# A helical minibinder against an MD-2-related lipid-recognition protein

The starting design was an 87-residue, three-helix minibinder that rested its first and third helices against an MD-2-related lipid-recognition domain-containing protein from Sophophora.

Target sequence: MAQLVWIFLLICLVNYSDSAKSSRQRLRLMWKTFNCLANSNYISGHNCFIVEPEKSLITAELTYFVDISKYNATFKLFMPRPPSRQLQKVIDVNVDVCQFSKGLHGHRFMTIVIKGFGKKASQLKCPHPRGNYTYPNINIADNLPAFLPETDFKIEMNFLTSEAHVFNTSLTGFLYDPLKKKYKPKDV

Starting binder: NEYAEELAEELEMAEEFLASYYLGDGDDGSSEEAAEDAAIELALAPLRRAFEEQLREVGSEEEGRELFFVFLSALRELFREQARRRQ

Backbone model:
């Protein structure tokens, strides 16, 4: 019985193509918070902010005073899972920063994040020399997959060595359909 | 064509995301969960084959994207319904 229902639904959905045209836009993103925590044994200064007035871009600036030979990043995405409003972890990946500049990140969701860094992604390499690093106008919003739901979300993206966390970020934001009145940006 | 490969990859990403989003982290060791996983795969396999077959027939990126959204809607409904049954 359940198998027949699934097969029927499949047939109906496959034949539904002419009315799907009206729902093709990607969602937009508005950042709410961007918090950074730098380990003072590695980083002497940092600045993290959401770019105004659009709030669709973020910028991070860091000064390392120590070279880092091996560097990893963890990426976690949290969303409310219906019907609950409690945030639950939906994506949890660990990647080698040494692979970012080569485009070999080992996880397809990280491709979206790395594209957001643009040309500055080349700075995410190993060995990671000391110096000043600027990541202006990081643009996740233009690379959002079409399958994402309208939702609040939280991202934790952390950079670490085998011995320590070096730079921890926490971001919150909102995915919305710009054609729906309820979620329209307030200052637009 | 490069757009067909990109669309196929995006639908695979969608399947992975939607499974995690609606169903969460499952214990594959139980016989009850294993039966549920088999039922889900029984529905997913025809969807994947239909998408791949029809994607080869499209003549443009726009046609391919239209097809992608049709199949994305089907995946979404499949996982949403499966999540409701778990309640």
């Amino acid at each position: 019985m359940a198998q027949l229902v699934w097969i029927f639904l499949l047939i109906c959905l496959v034949n539904y193509s002419d009315s799907a045209k009206s729902s093709r836009q990607r969602l937009r993103l508005m950042w709410k918070t961007f918090n950074c925590l730098a380990n003072s044994n590695y980083i002497s200064g940092h600045n993290c902010f959401i770019v105004e007035p659009e709030k669709s871009l973020i910028t991070a600036e860091l000064t390392y005073f120590v070279d880092i030979s091996k560097y990893n990043a963890t990426f976690k995405l949290f969303m409310p899972r219906p019907p609950s409003r409690q945030l639950q972890k939906v994506i949890d990946v660990n990647v080698d920063v040494c692979q970012f500049s080569k485009g070999l990140h080992g996880h397809r969701f990280m491709t979206i994040v790395i594209k957001g860094f643009g040309k500055k992604a080349s700075q995410l390499k190993c060995p990671h020399p000391r110096g000043n690093y600027t990541y202006p106008n990081i643009n996740i919003a233009d690379n959002l997959p079409a399958f994402l739901p309208e939702t609040d979300f939280k991202i934790e993206m952390n950079f670490l060595t085998s011995e320590a966390h070096v730079f921890n970020t926490s971001l919150t934001g909102f995915l919305y359909d710009p054609l729906k009145k309820k979620y329209k940006p307030k200052d637009v | 064509n490069e757009y067909a490969e990109e669309l196929a990859e995006e639908l695979e990403m969608a399947e992975e995301f939607l499974a995690s989003y609606y169903l969460g982290d499952g214990d594959d060791g139980s016989s009850e969960e294993a039966a549920e996983d088999a039922a889900i795969e029984l529905a997913l396999a025809p969807l994947r084959r239909a998408f791949e077959e029809q994607l080869r027939e499209v003549g443009s990126e726009e046609e391919g994207r239209e097809l992608f959204f049709v199949f994305l809607s089907a995946l979404r409904e499949l996982f949403r319904e499966q999540a409701r049954r778990r309640q």

Helix 1 laid Met13, Phe17 and Tyr21 across a largely hydrophobic target surface including Met79, Val90, Phe109, Phe147 and Pro149. Helix 3 reached the target's Arg24, Ala146 and Phe147.

All structures, gains, losses and ties here were computational estimates, not measurements. Each step altered the current lead, the best design so far.

## Helix 1 and the hydrophobic surface

Step 1 put methionine in place of the binder's Phe17, aspartate in place of Leu42 and arginine in place of Glu77. Only Phe17 had steady contacts, with target Met79, Val90, Phe109, Phe147, Leu148 and Pro149. Computed against the current lead, the outcome was strongly negative for binding. No reliable pose emerged. Flexible methionine may have filled the site less well than a ring.

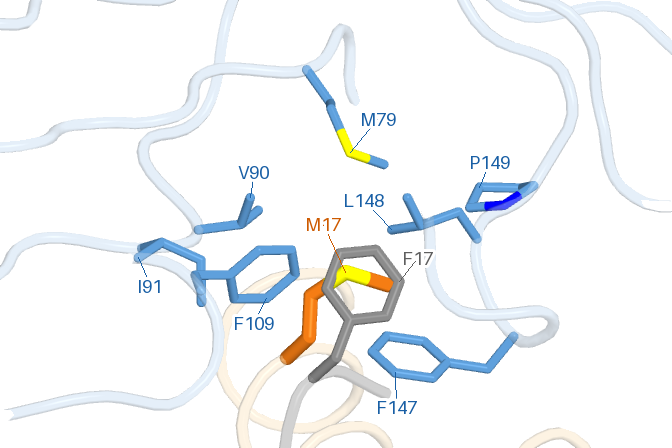
Methionine (new, orange) in place of Phe17 (old, gray), with target residues in blue, including Met79, Phe109 and Phe147. In every panel, a dashed line is a polar contact in that particular model; some don't hold up in repeat predictions, and the text doesn't count them.

Step 2 tried glutamate in place of the same Phe17, with alanines in place of Gly24, which grazed target Arg81, and Val70, which had no steady partner. Benchmarked against the current lead, the variant ranked far lower for predicted binding. Its placement was uncertain, plausibly because burying a charge among hydrophobic side chains is costly.

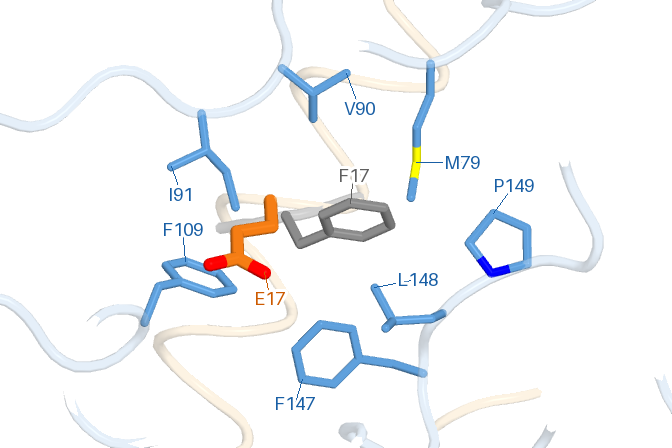
Glutamate in place of Phe17, overlaid on the earlier pose beside target Val90, Phe109 and Phe147.

Step 3 put alanine in place of Glu12, methionine in place of Ala14 and leucine in place of Phe68. On the target, these had respectively formed a salt bridge with Arg108, leaned on Phe147 and brushed Ala146. Afterwards, the modelled binder held on far more loosely than the current lead, with no dependable pose. Lost charge pairing or crowding at position 14 could have been responsible.

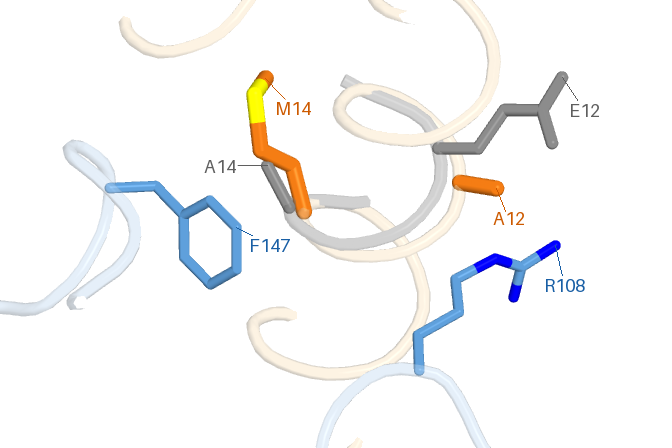
Methionine in place of Ala14 and alanine in place of Glu12, with target Arg108 and Phe147.

Step 4 introduced arginines in place of Glu10 and Tyr21, and leucine in place of noncontacting Ala74. Glu10 had hydrogen-bonded to the target's Ala146 backbone and touched Phe147; Tyr21 had covered target Met79, Pro82, Val90 and Pro149. The replacements rendered the binder far less potent in predicted binding. No clear pose formed, and charged arginine probably suited Tyr21's nonpolar surroundings poorly.

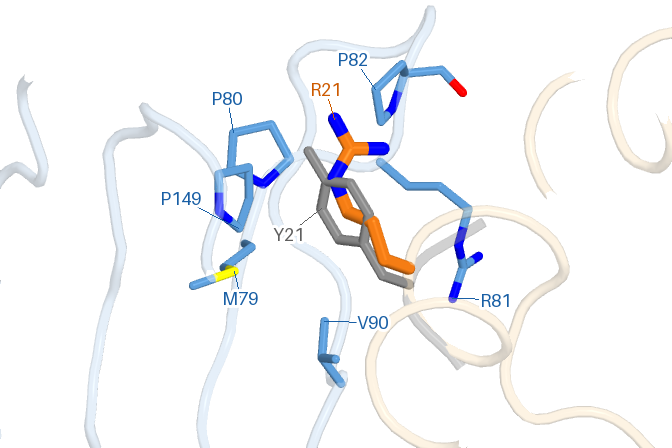
Arginine in place of Tyr21, overlaid on the earlier pose near target Met79, Pro82 and Val90.

## Helix 3 and the end of helix 1

Step 5 put phenylalanine in place of Leu42, proline in place of Ser73 and arginines in place of Phe69 and Glu77. Only Phe69 had steadily touched the target, at Arg24 and Ala146. The variant was predicted to perform far worse than the current lead and could not be placed confidently. Proline, lacking a backbone hydrogen-bond donor, may have disrupted helix 3.

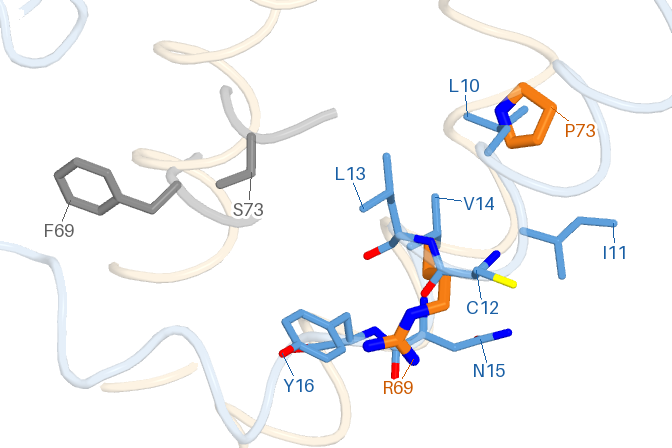
Arginine in place of Phe69 and proline in place of Ser73, overlaid on the earlier pose with target Leu10 through Tyr16.

Step 6 used aspartate in place of Tyr21 on the hydrophobic surface, histidine in place of Tyr22, which skimmed target Arg81 and Pro82, and isoleucine in place of noncontacting Arg85. The computed outcome against the current lead was strongly negative for binding. The pose was unresolved; a short carboxylate likely could not reproduce Tyr21's packing.

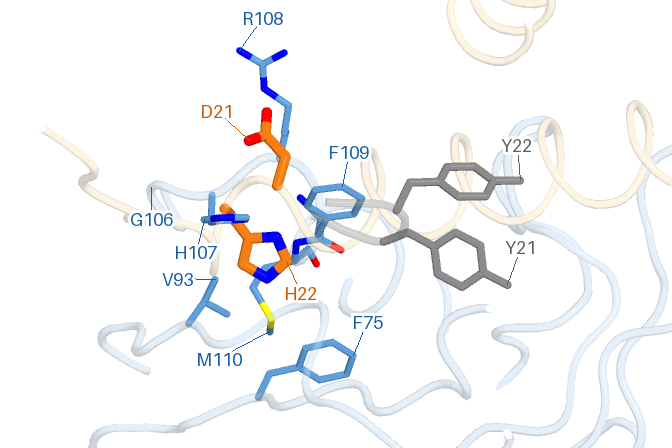
Aspartate in place of Tyr21 and histidine in place of Tyr22, overlaid on the earlier pose with target Phe75, Arg108 and Phe109.

Step 7 combined tyrosine in place of Ser20, valines in place of Tyr21 and Ala43, and methionine in place of Gln82. Ser20 had hydrogen-bonded to the backbone of target Val90, a residue Tyr21 also touched; the others lacked steady contacts. The variant ranked far below the current lead for predicted binding, without a trustworthy pose. Enlarging one side chain while shrinking its neighbour may have spoiled the fit.

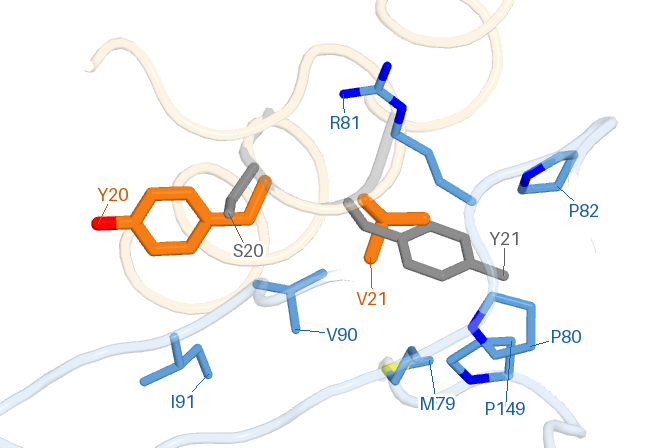
Valine in place of Tyr21 and tyrosine in place of Ser20, near target Met79, Pro82 and Val90.

Step 8 put glutamine in place of Glu12, leucines in place of Ser20 and noncontacting Val70, and isoleucine in place of Leu72. Glu12, Ser20 and Leu72 had engaged target Arg108, Val90 and Phe147, respectively. The modelled binder then held on more loosely than the current lead.

Gln12 only grazed Arg108, which paired with binder Glu16 instead. Leu20 bonded through its backbone to target Arg81, Leu70 met target Tyr16, and Ile72 retained Phe147. These contacts apparently did not offset the lost hydrogen bonds to target Val90 and Ala146. The starting design remained the current lead.

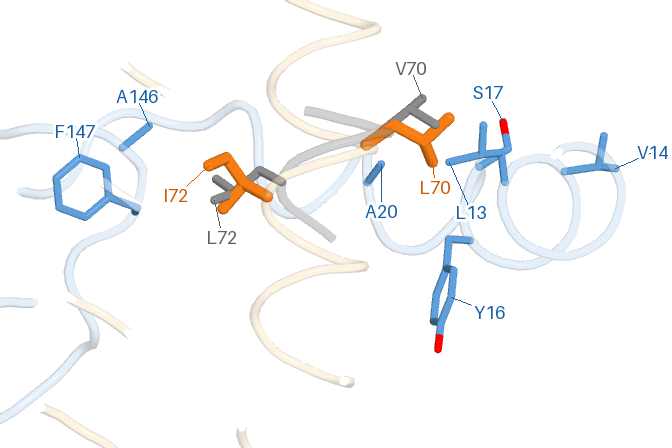
Leucine in place of Val70 and isoleucine in place of Leu72, with target Tyr16, Ala146 and Phe147.

## Helix 3 beside the target's Arg24

Step 9 introduced serine in place of Asp27, tryptophan in place of Arg65 and tyrosine in place of Phe68. The first two had lacked steady contacts, while Phe68 had brushed target Ala146. The variant was predicted to perform better than the current lead and succeeded it.

In a shifted pose, Trp65 lay against target Arg24, and Tyr68 lightly touched Ala146 and Phe147. An indole ring plausibly suited Arg24 better than another positive charge, although that replacement was not tested alone.

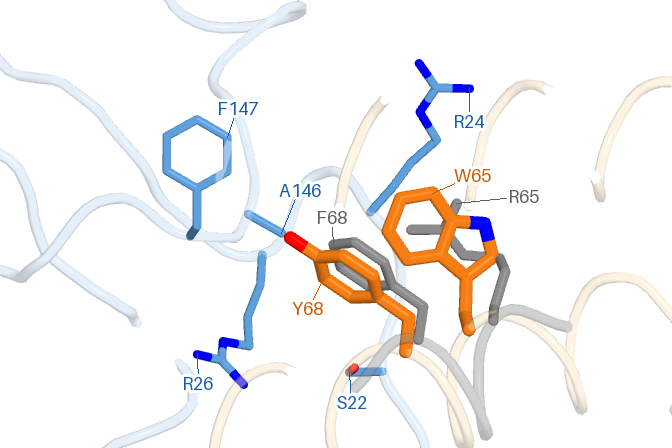
Tryptophan in place of Arg65 and tyrosine in place of Phe68, near target Arg24, Ala146 and Phe147.

Step 10 put methionine in place of Gln54, glutamine in place of Glu62 and histidine in place of Glu66. Glu66 had skimmed target Ser19 through Lys21; the others had no steady partners. Computed against the current lead, binding was flat, and the replacements were dropped. The binder moved, bringing Gln62 onto target Ser22 and Trp65 onto Ser23, apparently to little effect.

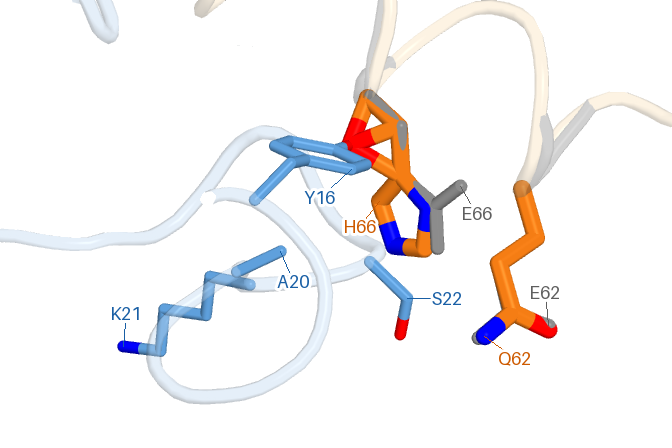
Histidine in place of Glu66 and glutamine in place of Glu62, near target Lys21 and Ser22, with the old binder overlaid on the new pose.

Step 11 tried tyrosine in place of Trp65, alanine in place of Glu66, leucine in place of Phe69 and arginine in place of Leu78. Their respective target partners had been Arg24, Ser19 through Lys21 (faintly), Ala146 and Trp6. The variant ranked about equally with the current lead for predicted binding and was not kept.

As the pose shifted, Tyr65 packed against Arg24 and hydrogen-bonded to its backbone. That perhaps balanced diminished contacts at the other three positions and binder Glu10's release of Ala146 and Phe147.

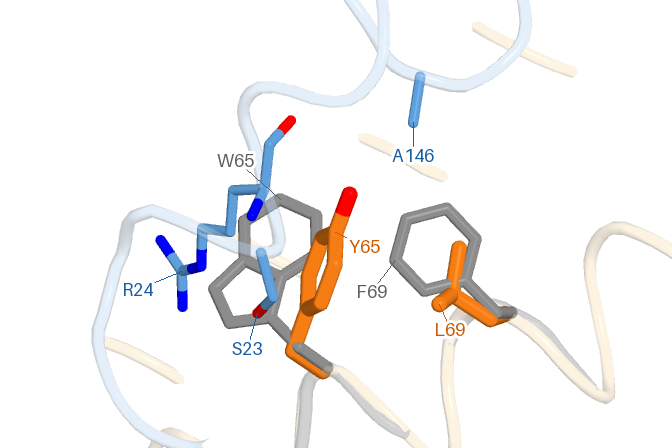
Tyrosine in place of Trp65 and leucine in place of Phe69, near target Arg24 and Ala146, with the old binder overlaid on the new pose.

## Around the target's Ala146 and Phe147

Step 12 put valine in place of Glu10, glutamate in place of Met13 and tyrosine in place of noncontacting Ala39. Glu10 had engaged target Ala146 and Phe147, and Met13 had nestled among Arg108, Phe109 and Phe147. The binder was then expected to hold on far more loosely than the current lead. No convincing pose appeared, suggesting that the two target rings tolerated a charge poorly, despite nearby Arg108.

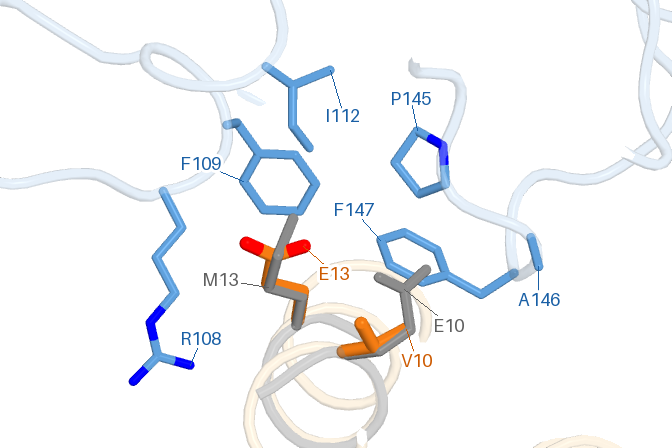
Glutamate in place of Met13 and valine in place of Glu10, overlaid on the earlier pose near target Arg108, Phe109 and Phe147.

Step 13 used aspartate in place of Glu62, isoleucine in place of Tyr68 and tyrosine in place of Gln82. Only Tyr68 had grazed the target, at Ala146 and Phe147. This rendered the binder less potent in predicted binding. No new side chain made steady contact; binder Leu72 gained Ala146, while Ser20 stopped packing against target Val90. The ring at 68 may have helped indirectly.

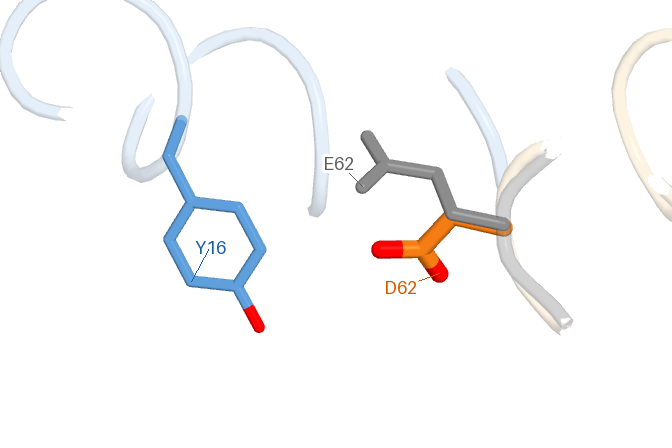
Aspartate in place of Glu62, with target Tyr16 and the old binder overlaid on the new pose.

Step 14 put leucine in place of Glu12, histidine in place of Leu72 and methionine in place of noncontacting Arg85. Glu12 had paired with target Arg108, and Leu72 had rested on Phe147. In the prediction, the variant performed worse than the current lead.

His72 retained Phe147, but the salt bridge vanished, a possible cause. The pose shifted, adding packing by binder Glu10 and Glu16 while separating Tyr21 from target Pro149.

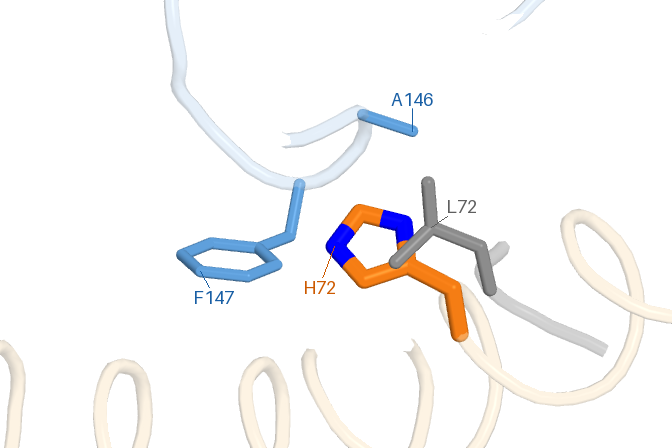
Histidine in place of Leu72, beside target Ala146 and Phe147.

## The edges of the interface

Step 15 introduced tryptophan in place of Tyr3, methionine in place of Leu11, leucine in place of Phe69 and asparagine in place of Ala83. Only Phe69 had a steady partner, target Ala146. Computed against the current lead, the outcome was strongly positive for binding, and all four were carried forward.

Asn83 hydrogen-bonded to the target's Pro82 backbone. Leu69 only brushed Ala146, against which binder Trp65 and Leu72 now packed, while Glu10 lost its hydrogen bond. The new bond and repacking may both have helped; Leu69 had also appeared in step 11 without a net gain.

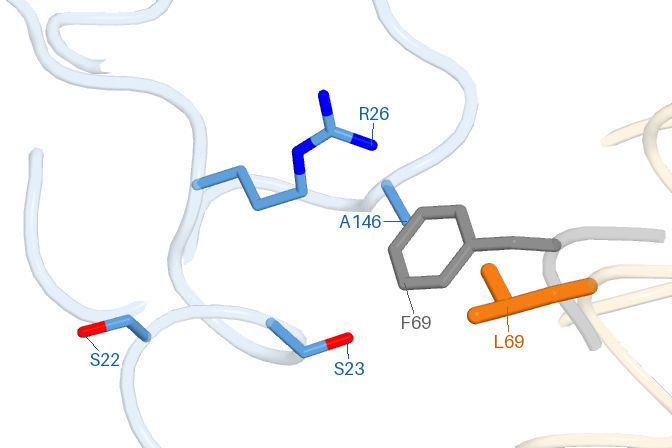
Leucine in place of Phe69, with target Ser22, Ser23, Arg26 and Ala146.

Step 16 put glutamates in place of noncontacting Ala45 and Pro46, and aspartate in place of Glu61, which by then formed a salt bridge with target Arg24. Benchmarked against the current lead, the variant ranked about level for predicted binding and was set aside. Asp61 kept the bridge and added a backbone hydrogen bond, so a shorter acid apparently sufficed.

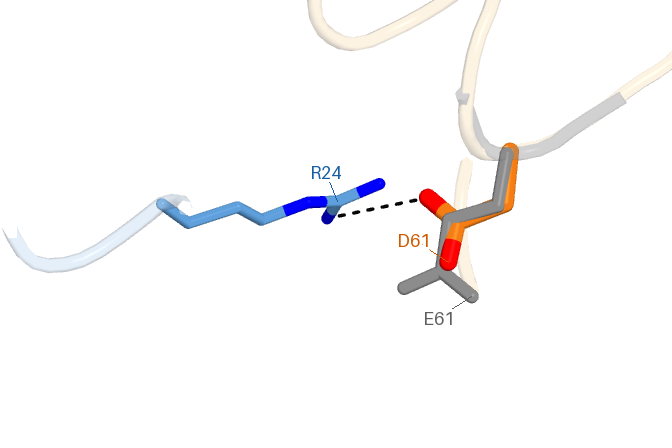
Aspartate in place of Glu61, beside target Arg24, with the old binder overlaid on the new pose.

Step 17 tried alanine in place of Glu10, glutamine in place of Glu61 and methionine in place of Tyr68. These had respectively touched target Phe147, paired with Arg24, and grazed Ala146 and Phe147. The modelled binder held on far more loosely than the current lead.

Gln61 lost Arg24 and Ala10 scarcely reached Phe147, although binder Glu9 gained a bridge to target Arg108 and Glu16 met Phe109. Neutralizing position 61 plausibly contributed, as could either other replacement.

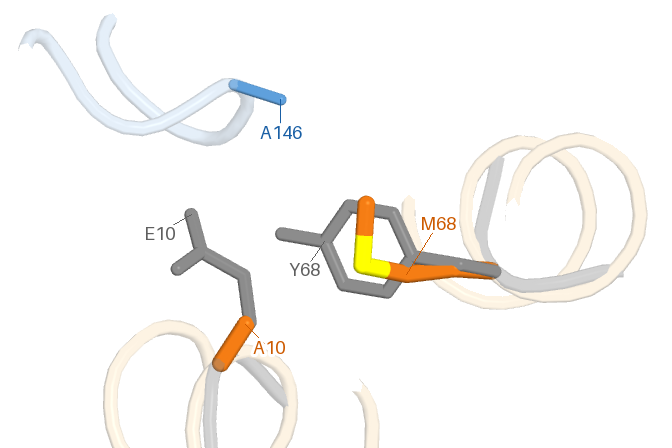
Alanine in place of Glu10 and methionine in place of Tyr68, near target Ala146, with the old binder overlaid on the new pose.

## The whole interface

The best design came from step 15, included the replacements of step 9, and was predicted to bind far better than the start, with a confidently modelled interface.

Final binder: NEWAEELAEEMEMAEEFLASYYLGDGSDGSSEEAAEDAAIELALAPLRRAFEEQLREVGSEEEGWELYLVFLSALRELFREQNRRRQ

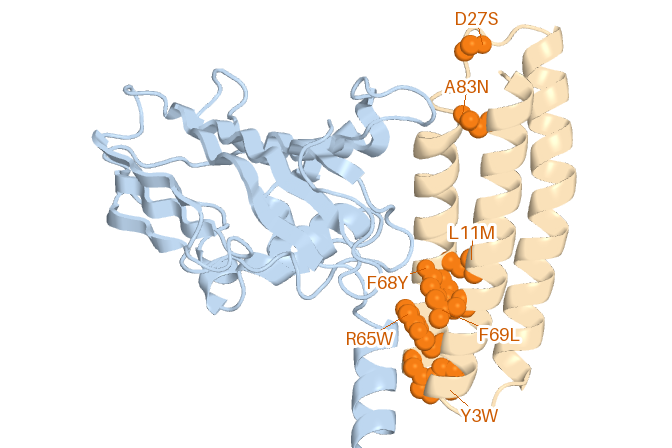
The final complex, with the target pale blue, the binder pale orange and side chains changed from the start as orange spheres.

The predictions favored a hydrophobic face on binder helix 1: Met13 and aromatic Phe17 against target Phe109 and Phe147, and Tyr21 against Met79, Pro82 and Val90, with small residues at 14 and 20. Around it, they favored acids at 12 and 61 facing target Arg108 and Arg24, aromatics at 65 and 68, leucine at 72, and a hydrogen-bond donor at 83 for the target's Pro82 backbone.

They disfavored variants with charges at binder positions 13, 17 or 21, bulk at 14 or 20, neutral residues at 12 or 61, or proline within helix 3. Because replacements always came in groups, each single-position preference remained an inference.